Researcher: The target is a DNA-binding MarR family transcriptional regulator from Nocardia: MNEVEHIERAMIGIRRRQTRRALSPDTPTGQVFDVLDVIEAHQDPTVSTVAAALAVDQPRASKLVAAAVADGSVRRVADQTDGRRSLLELTDRGTDILAAAHRRRQSAFDRAMSGWTPTERTEFARLLTRFVDALD

The starting design is a 72-residue minibinder: GFSELLKKLLEEKVEKYKNDEVQRSKYKKLLKGYNQASSKESLKRFARKQGYRYSDDKEFVSVAKQALKELQ

In silico complex, binder last:
Amino acid sequence: MNEVEHIERAMIGIRRRQTRRALSPDTPTGQVFDVLDVIEAHQDPTVSTVAAALAVDQPRASKLVAAAVADGSVRRVADQTDGRRSLLELTDRGTDILAAAHRRRQSAFDRAMSGWTPTERTEFARLLTRFVDALD
Amino acid sequence: GFSELLKKLLEEKVEKYKNDEVQRSKYKKLLKGYNQASSKESLKRFARKQGYRYSDDKEFVSVAKQALKELQ
């Protein structure tokens, strides 16, 4: 098996672990984290942004956003350039929830690289960043 | 103004870190986000969000905070 095939299998393994929430909590609030991740990652996100990023239809995305708003982690704000649409922002609570999720994921990554040399960690971060940037 | 200073800072960082793929990627994405902010309100949201996200980057945070004050 060549290195490209090994990489593909590794990426599938990562995806399967995320589905089983190995890198994030497996709780009812896990869907809230998905919404928060999308809002953090996008400039001026809308419900449509969430739908596209999570590969769900508009009604499902709207329900997920409404749940995040009810939880106090997200708020809707008016788009000053288009008053017919709402933008999504993280509240202080949403920001704190997401920061905690980031710490948990980073701790899991750190454990996965236990015993790696500093050079191996640095090279992995460099090469992974290059690879992901090339996929965009 | 400070919003233009923010752009200049990001451009300088992209060049400064041209041989550091992780840092260059960070500042290229920040610059892209700045350029995508097409309104005063969008730029305020950008500066607030990214200032929190990269709170350990003191130089960026300082300029971002000043840009927020200017945009008020």
């Amino acid at each position: 098996m060549n290195e490209v095939e090994h990489i593909e299998r590794a990426m599938i393994g990562i995806r399967r672990r995320q589905t089983r929430r190995a890198l994030s909590p497996d709780t009812p609030t896990g869907q809230v984290f998905d919404v928060l991740d999308v809002i953090e990652a996008h400039q001026d996100p809308t419900v449509s942004t969430v739908a596209a990023a999570l590969a769900v239809d508009q009604p499902r995305a709207s329900k997920l956003v409404a749940a995040a708003v009810a939880d106090g982690s997200v708020r809707r704000v008016a788009d000053q350039t288009d008053g017919r649409r709402s933008l999504l922002e993280l509240t202080d609570r949403g920001t704190d929830i997401l920061a905690a999720a980031h710490r948990r994921r980073q701790s899991a990554f750190d454990r996965a690289m236990s015993g790696w040399t500093p050079t191996e960690r640095t090279e992995f971060a460099r090469l992974l960043t290059r690879f992901v940037d090339a996929l965009d | 103004g400070f919003s233009e200073l923010l752009k200049k800072l990001l451009e300088e960082k992209v060049e400064k870190y041209k041989n550091d793929e992780v840092q260059r990627s960070k500042y290229k994405k920040l610059l892209k986000g700045y350029n995508q902010a097409s309104s005063k309100e969008s730029l305020k949201r950008f500066a607030r969000k990214q200032g929190y996200r990269y709170s350990d980057d003191k130089e960026f945070v300082s300029v971002a905070k000043q840009a927020l004050k200017e945009l008020q």

Where does it sit?

Modeller: Its second helix meets a target helix running through Ala125 to Asp133, and its third lies along the target loop around Gln43 and Asp44. All structures and effects on binding here are computed predictions, not measurements.

Researcher: With that design as the baseline, what do p.Glu21Gln, p.Val22Ser and p.Phe46Ile do?

Modeller: The variant scores below the baseline and cannot be placed reliably. Glutamine lacks the charge that pairs with target Arg126 and Arg130, a plausible cost, though the side chains against target Ala125 and Gln43 also change.

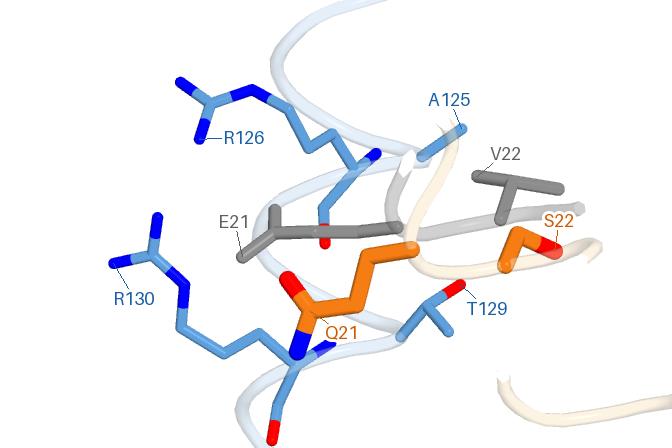
Mutations p.Glu21Gln and p.Val22Ser are overlaid on the earlier pose, old side chains gray and new orange, with target Ala125, Arg126 and Arg130 in blue. Only one of the repeated predictions is pictured each time, with dashes for its possible hydrogen bonds; the description keeps to bonds found in a majority of the models.

Researcher: And p.Glu21Lys, p.Ala37Gly and p.Arg45Phe?

Modeller: By the model, binding is less likely, with no dependable pose. Lysine may repel the target arginines, and phenylalanine cannot keep binder Arg45's salt bridge to target Asp44.

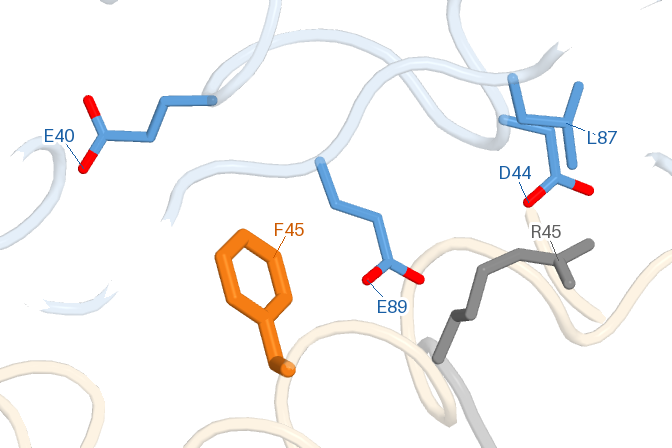
Mutation p.Arg45Phe is overlaid on the earlier pose near target Asp44, Leu87 and Glu89.

Researcher: What about p.Glu41Tyr with p.Ser42Tyr?

Modeller: The pair scores below the baseline, and its placement is uncertain. Binder Glu41 normally rests against target Gln80, while binder Ser42 hydrogen-bonds to target Gln43 and Asp44. Bulky rings may fit poorly there.

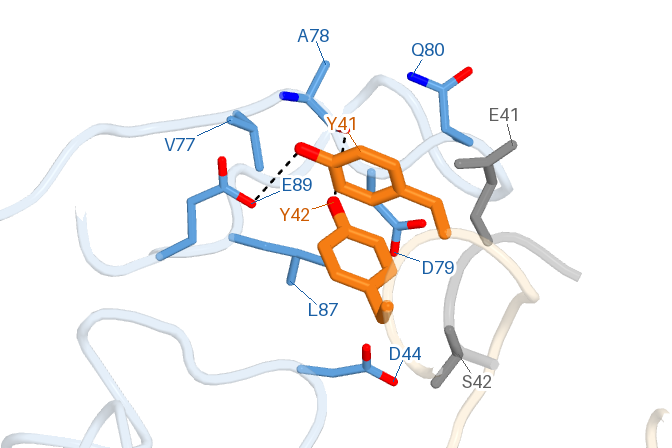
Mutations p.Glu41Tyr and p.Ser42Tyr appear with target Asp44, Gln80 and Leu87.

Researcher: How do p.Val22Gly, p.Ser42Val and p.Phe46Tyr fare?

Modeller: They score below the baseline, without a trustworthy pose. Valine cannot make serine's side-chain hydrogen bonds, glycine may loosen the helix, and tyrosine alters the ring against target Gln43. Any could contribute.

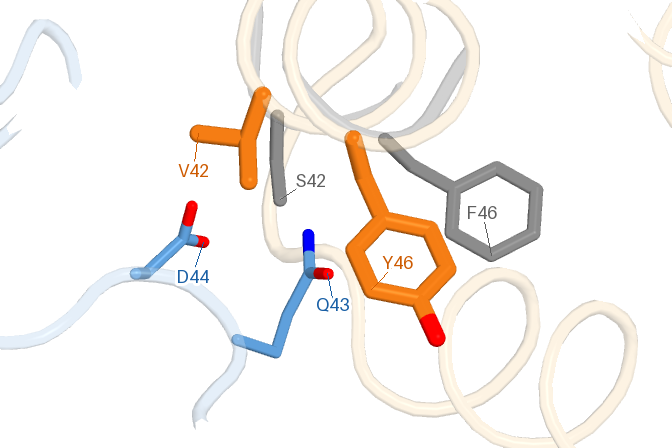
Mutations p.Ser42Val and p.Phe46Tyr are overlaid on the earlier pose near target Gln43 and Asp44.

Researcher: What does p.Tyr52Arg do?

Modeller: It scores above the baseline and is carried forward. Tyrosine lies against target Thr95, whereas arginine finds no lasting partner at this step, so the contacts don't explain the gain.

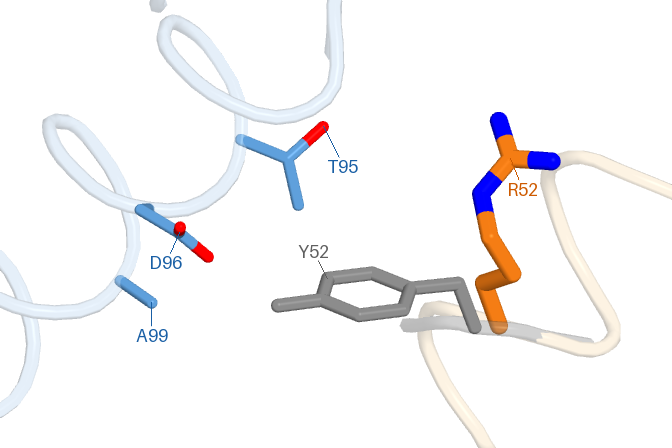
Mutation p.Tyr52Arg appears with target Thr95, Asp96 and Ala99.

Researcher: And p.Lys13Ala, p.Lys29His and p.Lys49Arg?

Modeller: This variant is far more likely to bind, by the model, and becomes the baseline. Binder Arg49 keeps lysine's hydrogen bonds to the backbone of target Ile39 and His42, adding a salt bridge to Glu89 and packing against Leu90. Its broad guanidinium group may suit that cluster of oxygens.

Binder position 29 trades a salt bridge with target Asp133 for a hydrogen bond to the backbone of target Ala41, while position 13 stays off the interface. The pose also shifts, parting binder Ser25 from target Asp133 and binder Arg45 from target Asp44. No single mutation can take the credit.

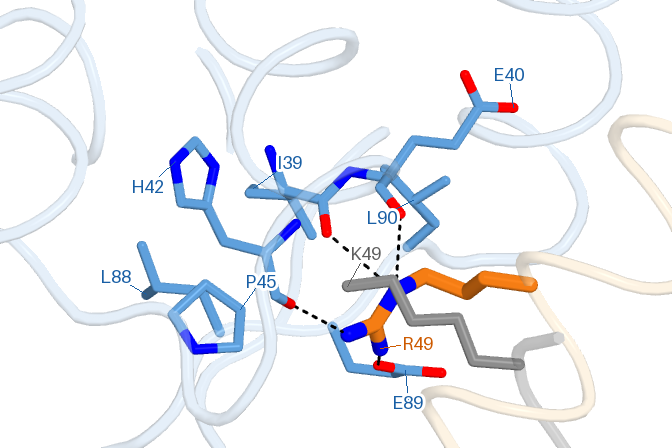
Mutation p.Lys49Arg appears with target Ile39, His42, Glu89 and Leu90.

Researcher: What about p.Ser42Leu?

Modeller: It scores far below the baseline. Leucine keeps the backbone hydrogen bond to target Gln43 and touches Asp44 and Leu87, but serine's side-chain bonds vanish. Binder Arg45 and Arg49 also lose contacts with target Glu89. Greasy packing seems a poor substitute for a small hydroxyl here.

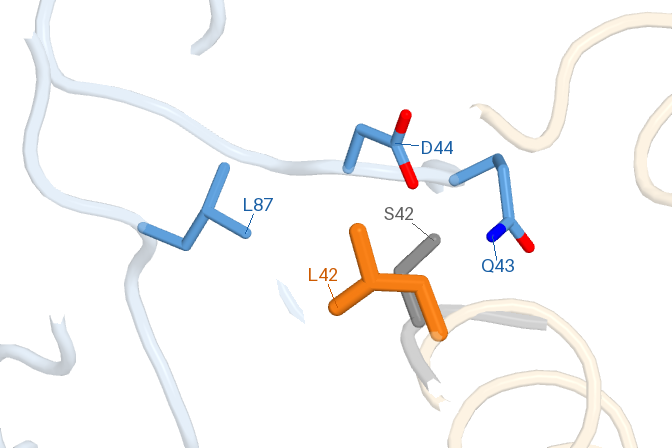
Mutation p.Ser42Leu appears with target Gln43, Asp44 and Leu87.

Researcher: How do p.Leu43His and p.Gly51Ile fare?

Modeller: They score above the baseline, and both stay. Histidine hydrogen-bonds to target Gln43, which leucine only grazes, though binder Gln36 loses its packing there. Position 51 holds no target contact either way, but replacing glycine may steady the third helix.

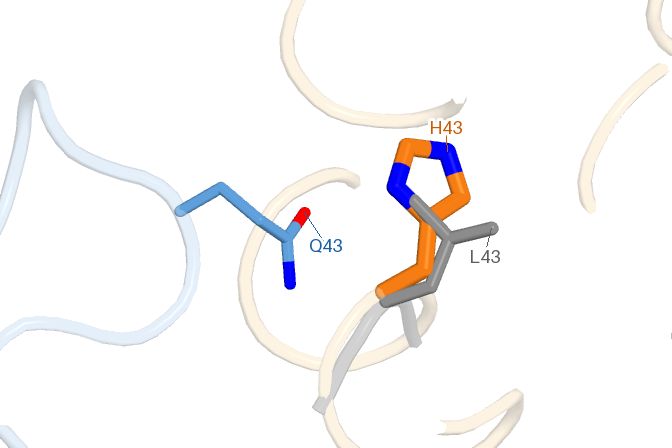
Mutation p.Leu43His appears with target Gln43.

Researcher: And p.Glu21Pro with p.Ala37Val?

Modeller: Predicted binding is far less likely, and no clear pose emerges. Proline removes the charge facing target Arg126 and Arg130 and may distort the helix. Valine may crowd target Gln43, where alanine rests.

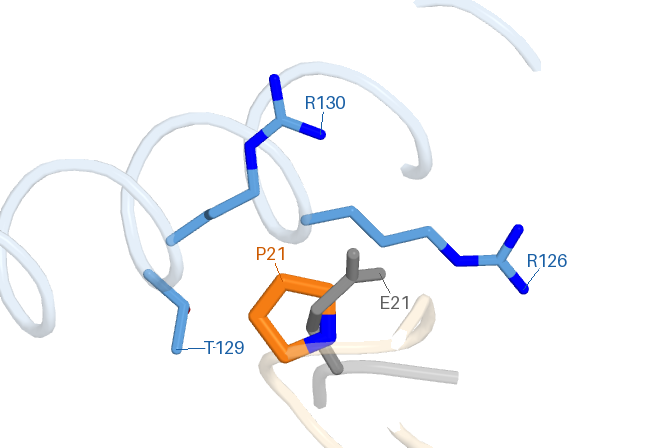
Mutation p.Glu21Pro appears with target Arg126, Thr129 and Arg130.

Researcher: What do p.Gln36Trp and p.Ala37Met do?

Modeller: They score far below the baseline, with no reliable placement. Both positions border target Gln43, so there may be too little room for larger side chains.

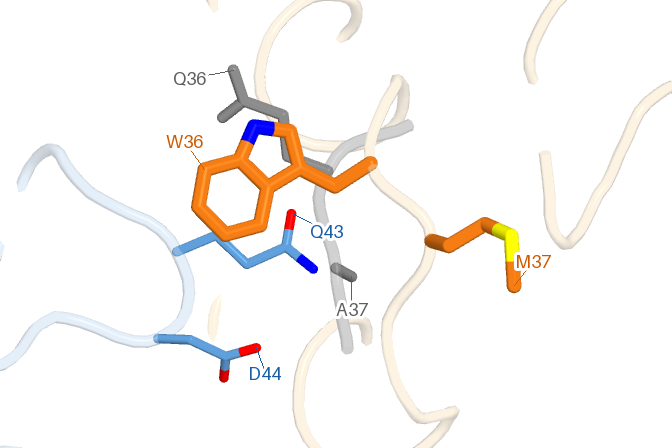
Mutations p.Gln36Trp and p.Ala37Met appear with target Gln43 and Asp44.

Researcher: What about p.Gln50Arg with p.Arg53Ser?

Modeller: The model makes this variant far less likely to bind and leaves its position unresolved. In the baseline, Gln50 hydrogen-bonds to the backbone of target Glu40, and binder Arg53 pairs with its carboxylate. An arginine one turn earlier apparently cannot replace that arrangement.

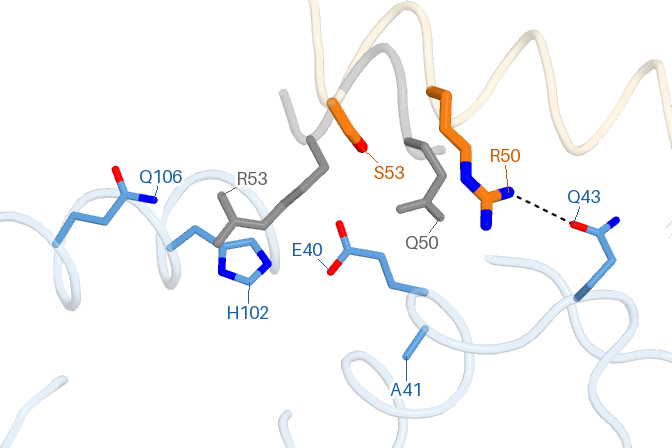
Mutations p.Gln50Arg and p.Arg53Ser appear with target Glu40 and His102.

Researcher: And p.Ser42Glu with p.Arg53Leu?

Modeller: This step scores far below the baseline, without a credible pose. Glutamate may repel target Asp44, and leucine cannot form the salt bridge to target Glu40.

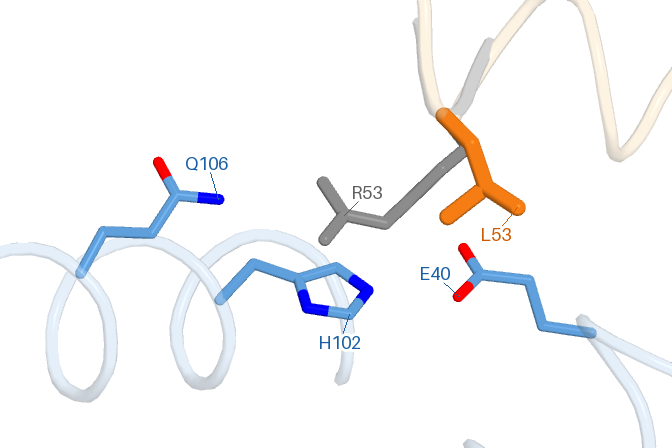
Mutation p.Arg53Leu is overlaid on the earlier pose near target Glu40, His102 and Gln106.

Researcher: How about p.Ser42Asn with p.Arg53Leu?

Modeller: That also scores far below the baseline, its placement again uncertain. Asparagine is neutral, so repulsion cannot explain both steps. The shared loss of binder Arg53 might, but both also remove Ser42.

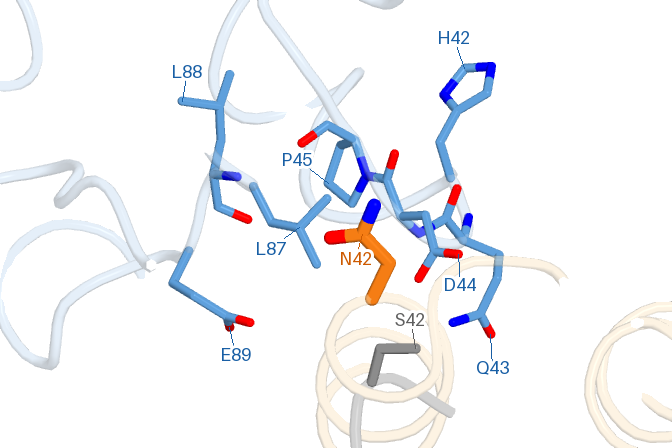
Mutation p.Ser42Asn is overlaid on the earlier pose near target Gln43 and Asp44.

Researcher: What do p.Ser38Asn and p.Gln50Asn do?

Modeller: Binding becomes far less likely, by the model. Binder Ser38 hydrogen-bonds to target Asp44 through backbone and side chain, whereas asparagine merely brushes target Thr81. Binder Asn50 loses the bond to target Glu40, perhaps because it is shorter. The pose shifts, and regained contacts, including binder Arg45's salt bridge to target Asp44, apparently don't compensate.

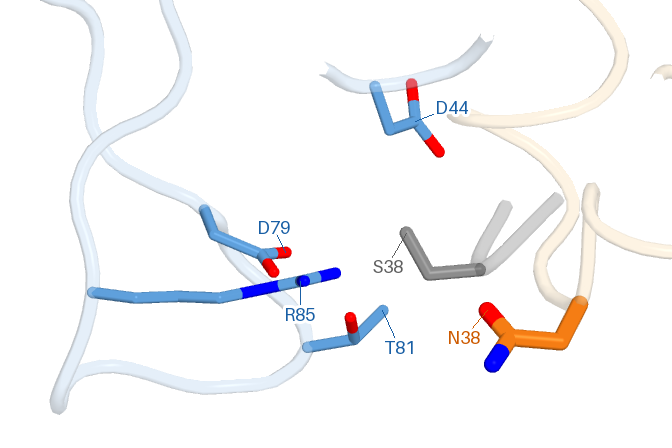
Mutation p.Ser38Asn appears with target Asp44 and Thr81.

Researcher: And p.Lys28Asp, p.Ser38Asp and p.Phe46Tyr?

Modeller: Together they score far below the baseline and yield no dependable pose. The aspartates would lie near target Asp133 and Asp44, suggesting repulsion. Tyrosine also adds a hydroxyl where phenylalanine fits against target His42 and Gln43.

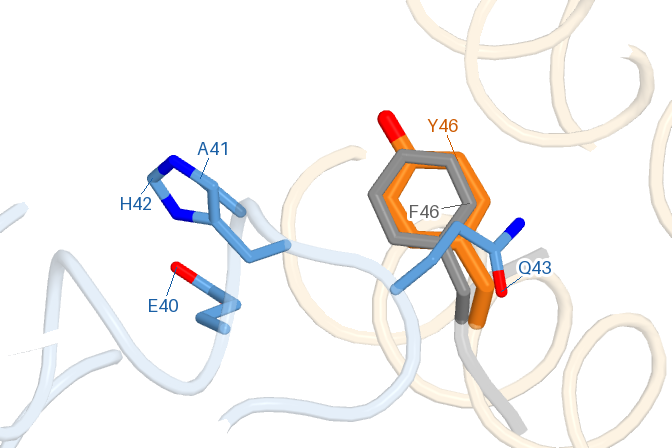
Mutation p.Phe46Tyr appears with target His42 and Gln43.

Researcher: What about p.Arg45Ala with p.Phe46Leu?

Modeller: The variant is predicted to be far less likely to bind, and its position is unclear. Alanine cannot keep the salt bridge that binder Arg45 now makes with target Glu89, and leucine may cover target His42 and Gln43 less well than a flat ring.

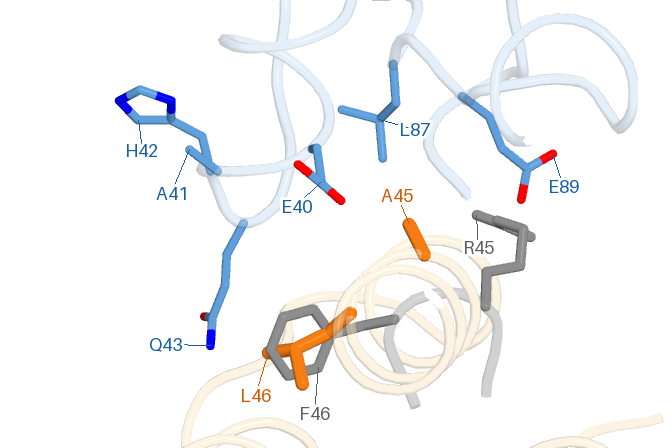
Mutations p.Arg45Ala and p.Phe46Leu appear with target His42, Gln43 and Glu89.

Researcher: How do p.Tyr27Phe and p.Ala47Leu fare?

Modeller: The variant scores above the baseline and replaces it. Neither position steadily touches the target, before or after, so these more hydrophobic residues may improve the binder's own packing. Elsewhere, binder Ser25 regains target Asp133 and binder Gln36 regains target Gln43, while binder Glu21 leaves target Thr129.

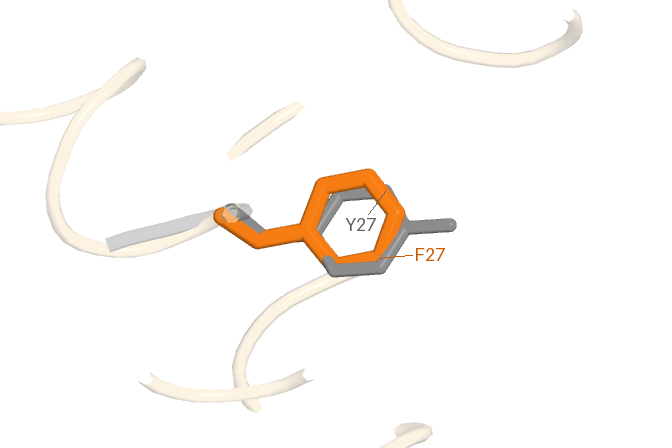
Mutation p.Tyr27Phe appears with no target residue near enough to draw.

Researcher: And p.Glu21Tyr with p.Gln50Ile?

Modeller: They score far below the baseline, with no convincing pose. Tyrosine lacks the charge for target Arg126 and Arg130, and isoleucine's side chain cannot hydrogen-bond to target Glu40. Either loss could matter.

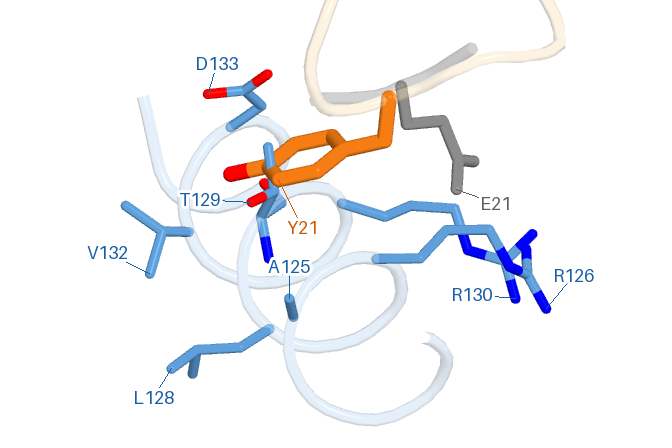
Mutation p.Glu21Tyr is overlaid on the earlier pose near target Arg126 and Arg130.

Researcher: Which design is best overall?

Modeller: The one carrying p.Lys13Ala, p.Tyr27Phe, p.Lys29His, p.Leu43His, p.Ala47Leu, p.Lys49Arg, p.Gly51Ile and p.Tyr52Arg. It scores far above the start, with a confidently predicted interface: GFSELLKKLLEEAVEKYKNDEVQRSKFKHLLKGYNQASSKESHKRFLRRQIRRYSDDKEFVSVAKQALKELQ

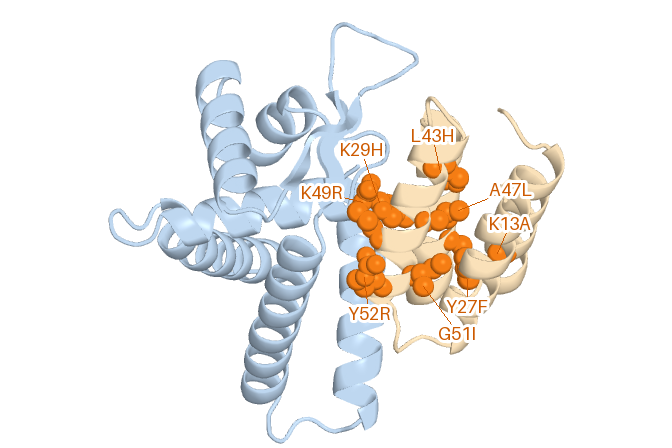
The final complex shows the target pale blue and the binder pale orange, with side chains that differ from the start as orange spheres.

Researcher: So what does this target want from a binder?

Modeller: The predictions favor a largely polar interface with matched charges: binder Glu21 against target Arg126 and Arg130, binder Arg45 against target Glu89, and binder Arg53 against target Glu40. Binder His29, Arg49 and Gln50 supply hydrogen bonds to the target backbone between Ile39 and His42.

Around target Gln43 and Asp44, the favored binder has small residues, Ala37, Ser38 and Ser42, alongside polar His43 and aromatic Phe46. Hydrophobic residues at binder positions 27, 47 and 51 may support the fold.

The predictions disfavor bulk beside that target loop, acids near the target's aspartates, and removal of the matched charges. Of the losses, only p.Ser42Leu stands alone, so the other warnings are inferences from combined mutations.